# Side-chain replacements in a nanobody designed against Thermoprotei acylphosphatase

Target, acylphosphatase from Thermoprotei: MLKGCIFISEASEKHLGRVVIRVRGIVQRVGFRYWIYKHAKKRSLAGFVKSEPDGSLLIVAEGPKKDLEYLIEVSREGPPSAVVEDIEVRWEDYKGEFQEFKIAF

Starting nanobody (VHH): QVQLQESGGGLVQAGGSLRLSCAASGRGASSVAIGWFRKAPGKEREFVAAISADRIIKYYADSVKGRFAFSRDNAKNTVYLQMNSLKPEDTAVYYCVATFRGLYSYDDEDGYDYWGQGTQVTVSS

Modelled complex:
Amino acid sequence: MLKGCIFISEASEKHLGRVVIRVRGIVQRVGFRYWIYKHAKKRSLAGFVKSEPDGSLLIVAEGPKKDLEYLIEVSREGPPSAVVEDIEVRWEDYKGEFQEFKIAF
Amino acid sequence: QVQLQESGGGLVQAGGSLRLSCAASGRGASSVAIGWFRKAPGKEREFVAAISADRIIKYYADSVKGRFAFSRDNAKNTVYLQMNSLKPEDTAVYYCVATFRGLYSYDDEDGYDYWGQGTQVTVSS
Repeated sequence: MLKGCIFISEASEKHLGRVVIRVRGIVQRVGFRYWIYKHAKKRSLAGFVKSEPDGSLLIVAEGPKKDLEYLIEVSREGPPSAVVEDIEVRWEDYKGEFQEFKIAF
Repeated sequence: QVQLQESGGGLVQAGGSLRLSCAASGRGASSVAIGWFRKAPGKEREFVAAISADRIIKYYADSVKGRFAFSRDNAKNTVYLQMNSLKPEDTAVYYCVATFRGLYSYDDEDGYDYWGQGTQVTVSS
């Protein structure tokens, strides 16, 4: 049992990740947070999206690495009114910090 | 076939700045993702930074985050890496690298098919 739990846990952790994404451009007041929220919920990712005082968006998300890659791509696209000029991405180890995906204020 | 030419290396005092350039030429040069790796004496070659082909998505190694940044220059097929607050441990040969395969393995040197000759950056105390 202990050995099996270790293997299952290690396999699950290796498929899971965490990403921190900062999006800059015309990205606030254009429906971007809801765009991100909708896509993250569709993939059952956990985390948040937040508007920052400098005009950027901050996204922190955890879940399967393939779904996190998808979230990066939808952030690149953005909703129709957005103009995405810059995205900075940092991958981190999965922490299990979040229970759901939220729009933060 | 893509050829890469680095420039902008040199000697600088700690705390100083340098700007590295990587000019891509050849078929498909406008469609490659571009990155930087560095090799310091006595250390393994390591990832520094990478930028997507459309120049929107950027990745930085933790050791350079906040100090190094890709410029928003309009030069065709040339990317610039601004290196600020340089430290002696940034001393290395810096290699420009490129790939058509996207940045799924941005920090793995095996993800890059084209390599420049390297440019020396030396940061003195």

The site combines a helical surface of the target (K65, E69, I72, E73 and R76) with a strand running from V84 to E92. Numbering is sequential along each chain and follows no antibody convention. All structures and binding effects described here are computational estimates that only experiments could confirm.

In the starting design, most contacts come from the binder's CDR2. Its D54 forms a salt bridge with target R76, its I56, I57 and Y59 lie against the site, and the backbones of I56 and K58 hydrogen-bond to the target strand. From CDR3, Y106 rests on target W91. Each round alters the template, meaning the best design so far, and is judged against it. Replacements always refer to the binder.

## CDR3 and the strand contact at position 58

In round 1, R101K is predicted to improve binding. Neither the arginine nor the lysine keeps a steady contact with the target, and the positive charge is unchanged, so the contacts do not explain the gain. K101 enters the template.

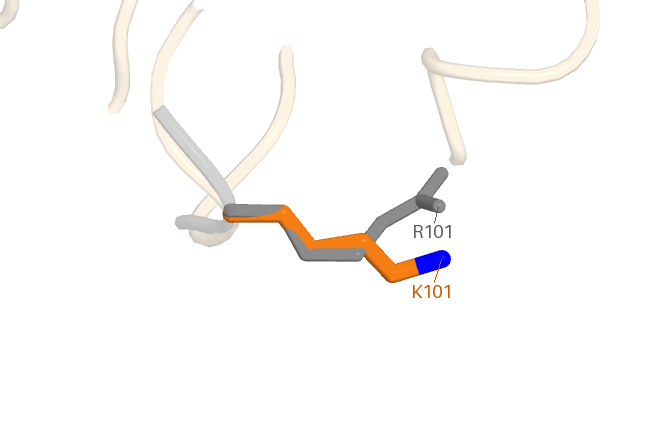
R101K, with no target residue near enough to draw; close-ups show the old side chain in gray, the new one in orange and target residues in blue. Throughout, dashed lines are the polar contacts of just the one model drawn; a bond that most other predictions lack is treated as absent in the text.

Round 2 combines K58R with L103I, and the pair is predicted to strengthen binding. Like the lysine, R58 forms a salt bridge with target D86 and backbone hydrogen bonds with I87 and V89, although it also approaches the like-charged target R24. Position 103 has no steady contact before or after. Binder Y59 trades target W91 for I72, and binder Y60 gains backbone hydrogen bonds to target V89 and W91, extending the strand pairing. This round cannot apportion the credit, and both replacements are carried forward.

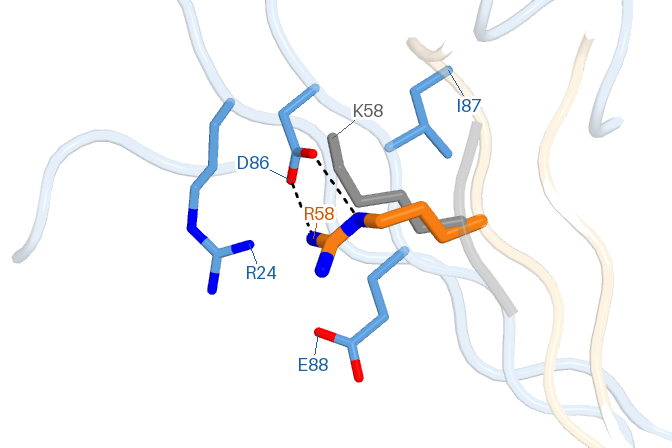
K58R with target R24, D86, I87 and E88.

R58V and S105K, made together in round 3, are predicted to weaken binding sharply. The variant has no reliable modelled placement on the target. Valine cannot keep the salt bridge to target D86, while lysine puts a long chain where serine only grazes target E69. Either could be responsible, and neither is kept.

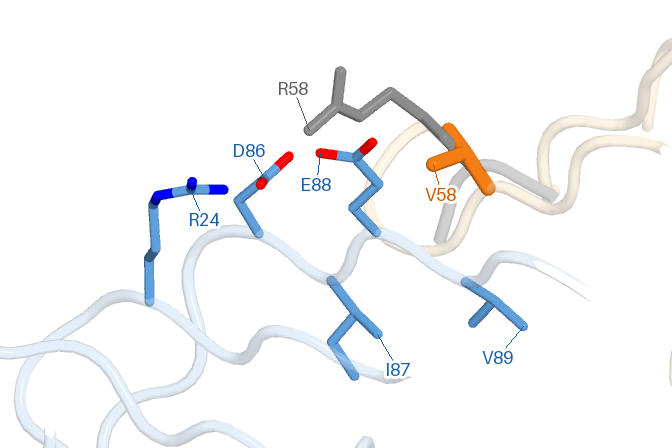
R58V laid onto the earlier design's pose, with target R24, D86, I87, E88 and V89.

Round 4 tests S105Y, which is predicted to impair binding severely. The serine's light touch on target E69 gives way to a complex too uncertain to interpret. A plausible inference is that the loop has no room here for an aromatic ring. The template keeps serine.

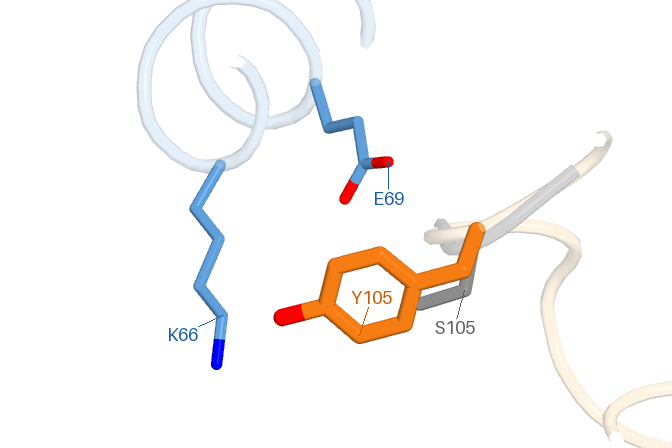
S105Y overlaid on the earlier pose, near target K66 and E69.

## The CDR2 isoleucines beside target R76

With I56Q, round 5 is predicted to diminish binding greatly. Binder I56 lies against target R76, E85 and D86 while its backbone hydrogen-bonds to I87; with glutamine, no dependable arrangement emerges. Those charged neighbors might seem to invite a polar group, but their side chains also have nonpolar stems, which a compact hydrocarbon may fit better. Glutamine is discarded.

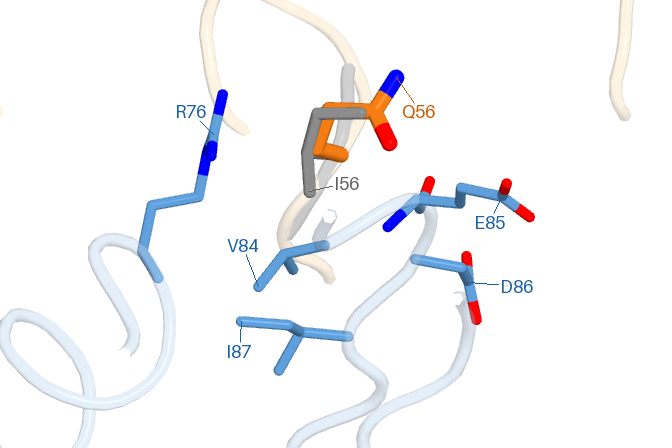
I56Q placed on the earlier pose, among target R76, V84, E85, D86 and I87.

The replacement in round 6, I56L, is predicted to weaken binding markedly. The isoleucine's contacts again give way to an uncertain docking. Leucine is the same size and similarly hydrophobic, which suggests that shape matters: isoleucine branches at the β-carbon, a feature that also favors an extended backbone. I56 stays.

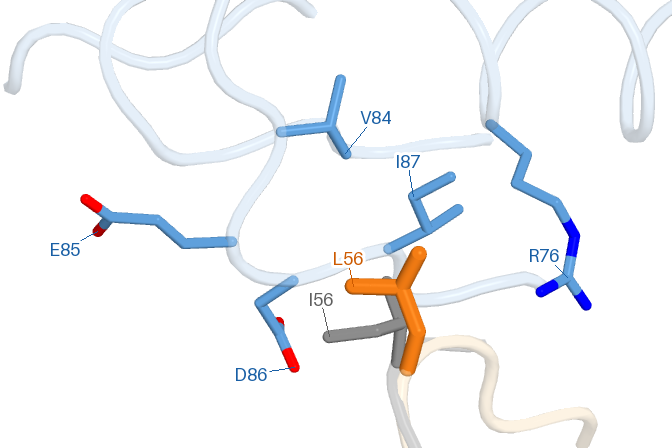
I56L with target R76, V84, E85, D86 and I87.

In round 7, I57V is predicted to leave binding about the same. The shorter valine still meets target R76 and I87 but no longer reaches I72. Elsewhere, binder Y104 gains a hydrogen bond and packing with target E73, and binder I56 loses touch with E85. These shifts may offset one another, and the template retains I57.

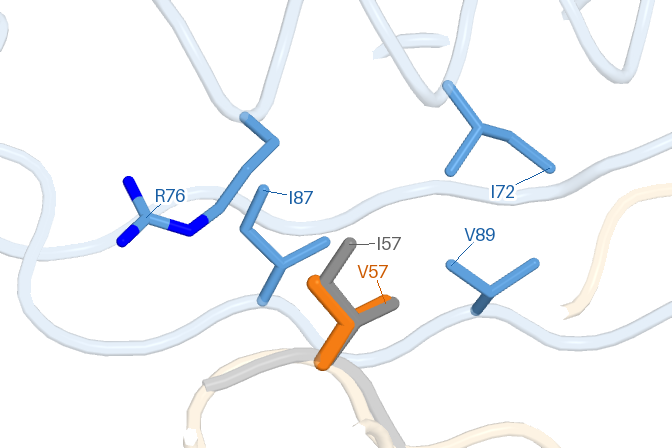
I57V with target I72, R76, I87 and V89.

## CDR3 along the target helix

Round 8 introduces D107E, with essentially no predicted change in binding. Aspartate only brushes target K65, whereas the longer glutamate forms a salt bridge with it; binder I56 meanwhile loses its contact with target E85. Charge pairs at a protein surface often yield little because they compete with water, which may apply here. The replacement is not adopted.

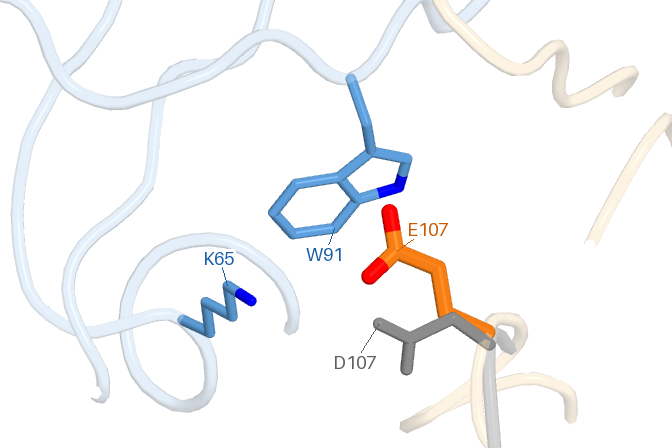
D107E with target K65 and W91.

Y104F, in round 9, is predicted to impair binding. Tyrosine rests against target E69, but phenylalanine makes only glancing contact, and a new contact between binder I103 and target E73 does not compensate. The hydroxyl probably helps the ring sit on this acidic surface, so Y104 remains.

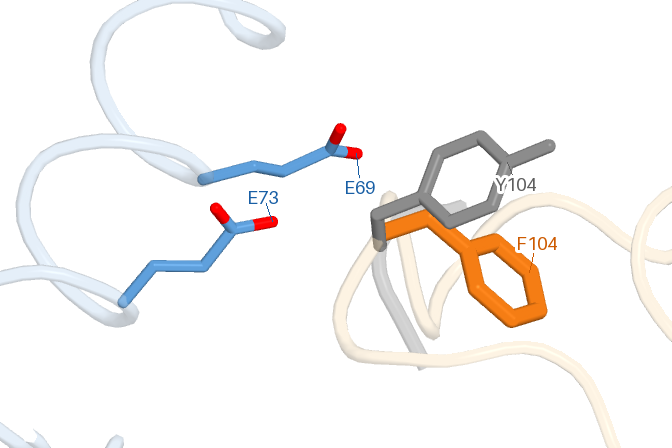
Y104F with target E69 and E73.

For S105I in round 10, the prediction is that binding weakens drastically. Where serine just reaches target E69, isoleucine leaves the complex without a credible pose. As with tyrosine, extra bulk is the likely difficulty, and the template is unchanged.

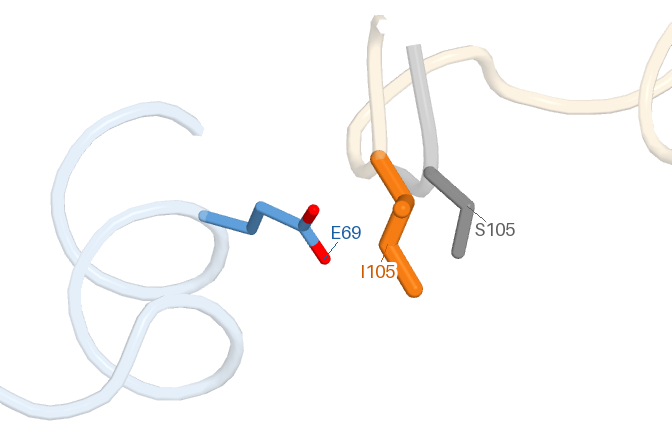
S105I superimposed on the earlier pose, beside target E69.

## CDR2 along the target strand

Round 11 makes I56Y, which is predicted to diminish binding steeply. The packing against target R76, E85 and D86 is replaced by no trustworthy interface. Polar, isomeric and aromatic side chains have all fallen short here, consistent with a close fit to isoleucine's shape. Tyrosine is set aside.

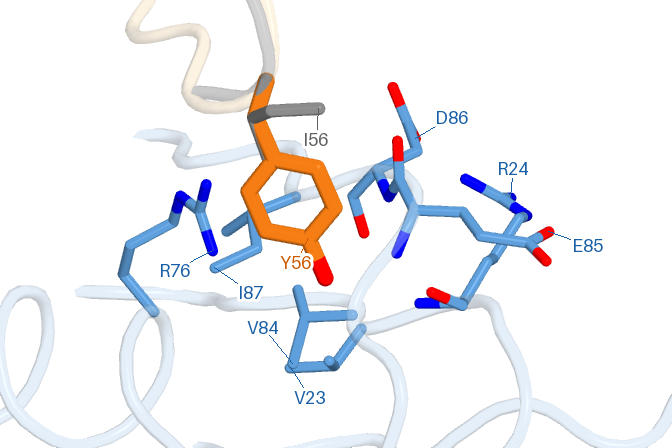
I56Y laid onto the earlier pose, with target V23, R24, R76, V84, E85, D86 and I87.

In round 12, R58F is predicted to impair binding heavily. Phenylalanine removes the like-charge approach to target R24 but also the salt bridge to D86, and the binder's position becomes unresolved. The favorable charge pair appears to matter more than the repulsion, and R58 is retained.

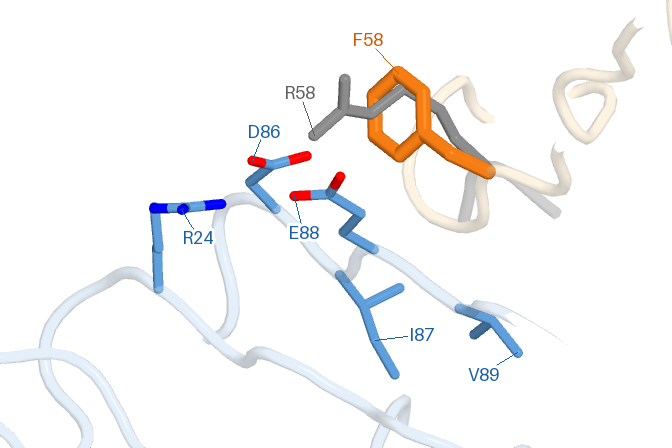
R58F with target R24, D86, I87, E88 and V89.

R58V on its own, in round 13, is predicted to weaken binding substantially. Valine suits strands but cannot pair with target D86, and no convincing complex results. It is therefore sufficient to produce a loss like that of round 3, leaving the effect of S105K unknown. The template keeps arginine.

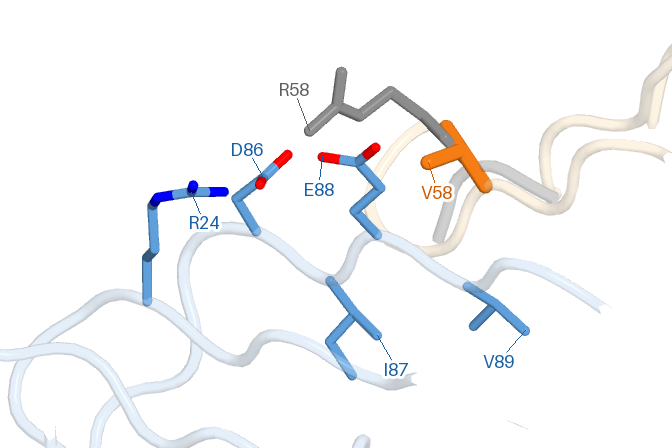
R58V shown on the earlier pose, with target R24, D86, I87, E88 and V89.

Round 14 pairs I57F with Y59W and is predicted to diminish binding severely. In the template, both binder residues contact target I72, with I57 also touching R76 and I87, and Y59 touching V89. The variant cannot be placed with confidence. Enlarging both side chains may overfill the space between helix and strand, though neither can be singled out. Both are dropped.

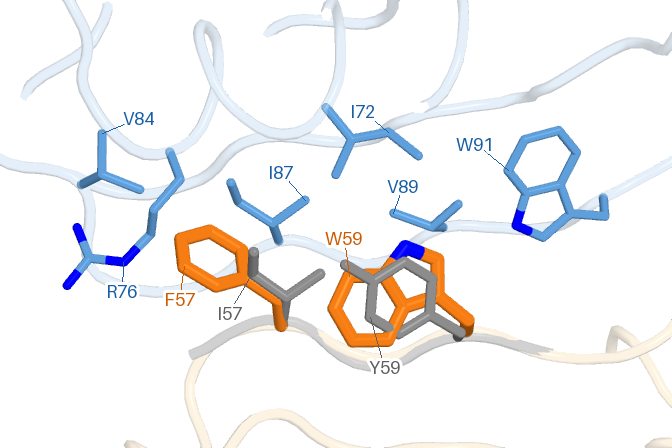
I57F and Y59W overlaid on the earlier pose, with target I72, R76, V84, I87, V89 and W91.

## CDR3 near E69 and W91, and CDR2 near D86

In round 15, Y106V is predicted to boost binding. Valine preserves the tyrosine's contact with target W91, and neighboring binder S105 now hydrogen-bonds to target E69. The smaller side chain may let the loop settle closer to the helix. V106 joins the template.

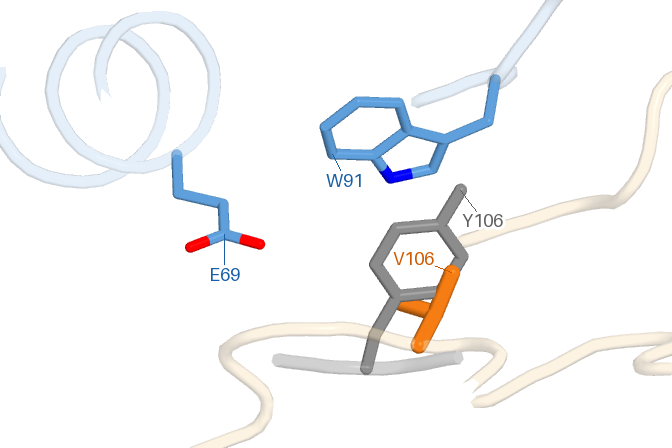
Y106V with target E69 and W91.

Round 16 applies I56L to this updated template, where it is predicted to impair binding, though less drastically than in round 6. The backbone hydrogen bond to target I87 survives, but the side-chain contacts move from target R76 and D86 to V84 and E85. This shift supports the inference that branching governs the fit, and isoleucine stays.

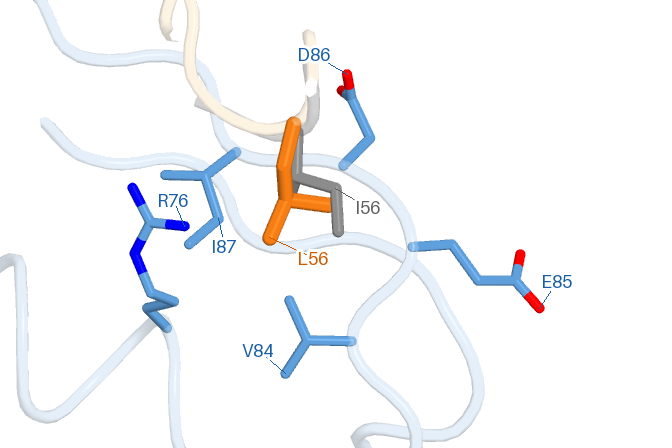
I56L in the updated template, with target R76, V84, E85, D86 and I87.

The reversion R58K, in round 17, is predicted to weaken binding. Lysine keeps the salt bridge to target D86 and the backbone bonds to I87 and V89, and it avoids target R24. However, a separate salt bridge from binder R72 to target D86 disappears. Arginine may better organize the charges around D86, and it probably contributed to the gain in round 2. R58 is kept.

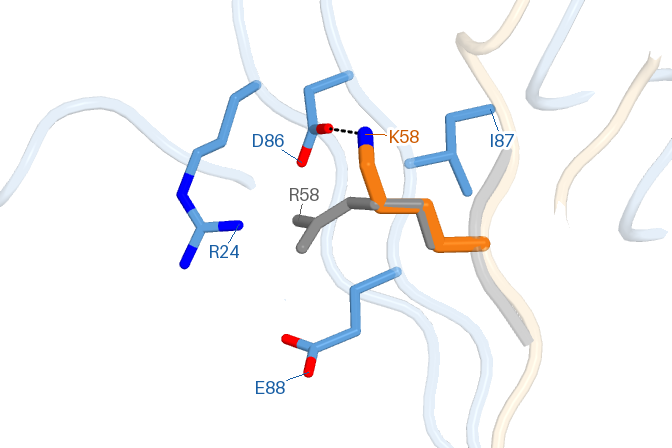
R58K with target R24, D86, I87 and E88.

In round 18, S105G is predicted to strengthen binding. The serine's hydrogen bond to target E69 is replaced by one from the glycine backbone. Having no side chain may allow a closer approach, which would also account for the losses with tyrosine and isoleucine. G105 is carried forward.

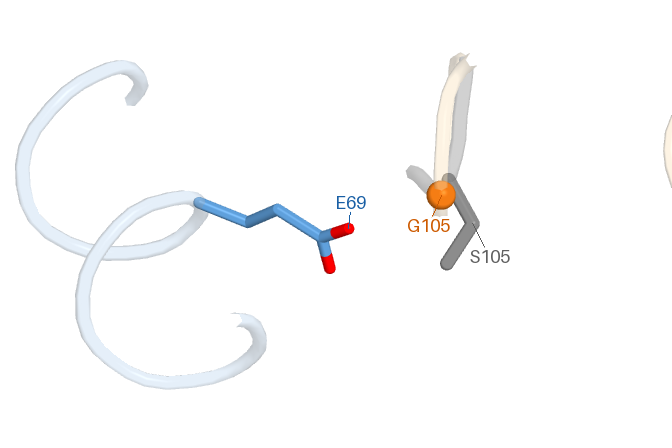
S105G with target E69.

## What this target wants from a binder

The best design carries K58R, R101K, L103I, S105G and Y106V. It is predicted to bind far more strongly than the starting nanobody, with a confidently modelled interface.

Best design: QVQLQESGGGLVQAGGSLRLSCAASGRGASSVAIGWFRKAPGKEREFVAAISADRIIRYYADSVKGRFAFSRDNAKNTVYLQMNSLKPEDTAVYYCVATFKGIYGVDDEDGYDYWGQGTQVTVSS

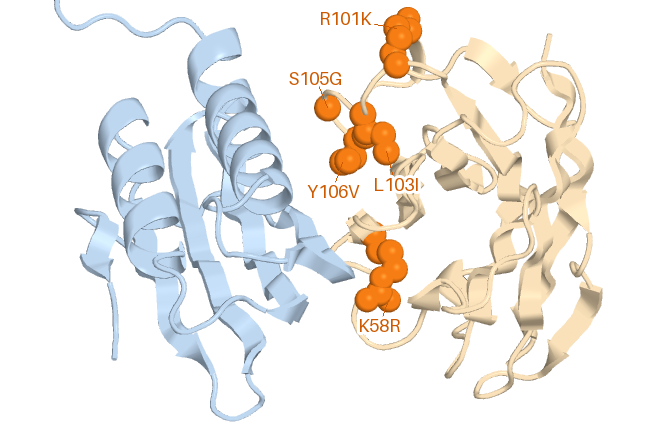
The whole final complex, with the target in pale blue, the binder in pale orange and side chains that differ from the start as orange spheres.

The predictions favor a binder whose backbone pairs with the target strand at I87, V89 and W91, here through positions 56, 58, 60 and 62. Binder position 56 does best with isoleucine, and 58 needs a positive charge for target D86, preferably arginine. Position 57 accepts isoleucine or valine and, with Y59, covers the hydrophobic patch around target I72, I87 and V89. Salt bridges from binder D54 to target R76 and from binder D62 to target R90 flank this core, although neither position was varied.

In CDR3, the predictions favor tyrosine at 104, glycine at 105 for backbone bonding to target E69, and valine at 106 against target W91. They argue against uncharged residues at 58, leucine, glutamine or tyrosine at 56, bulk at 105, phenylalanine at 104, and enlarging 57 and 59 together. An added salt bridge to target K65 brings no predicted benefit.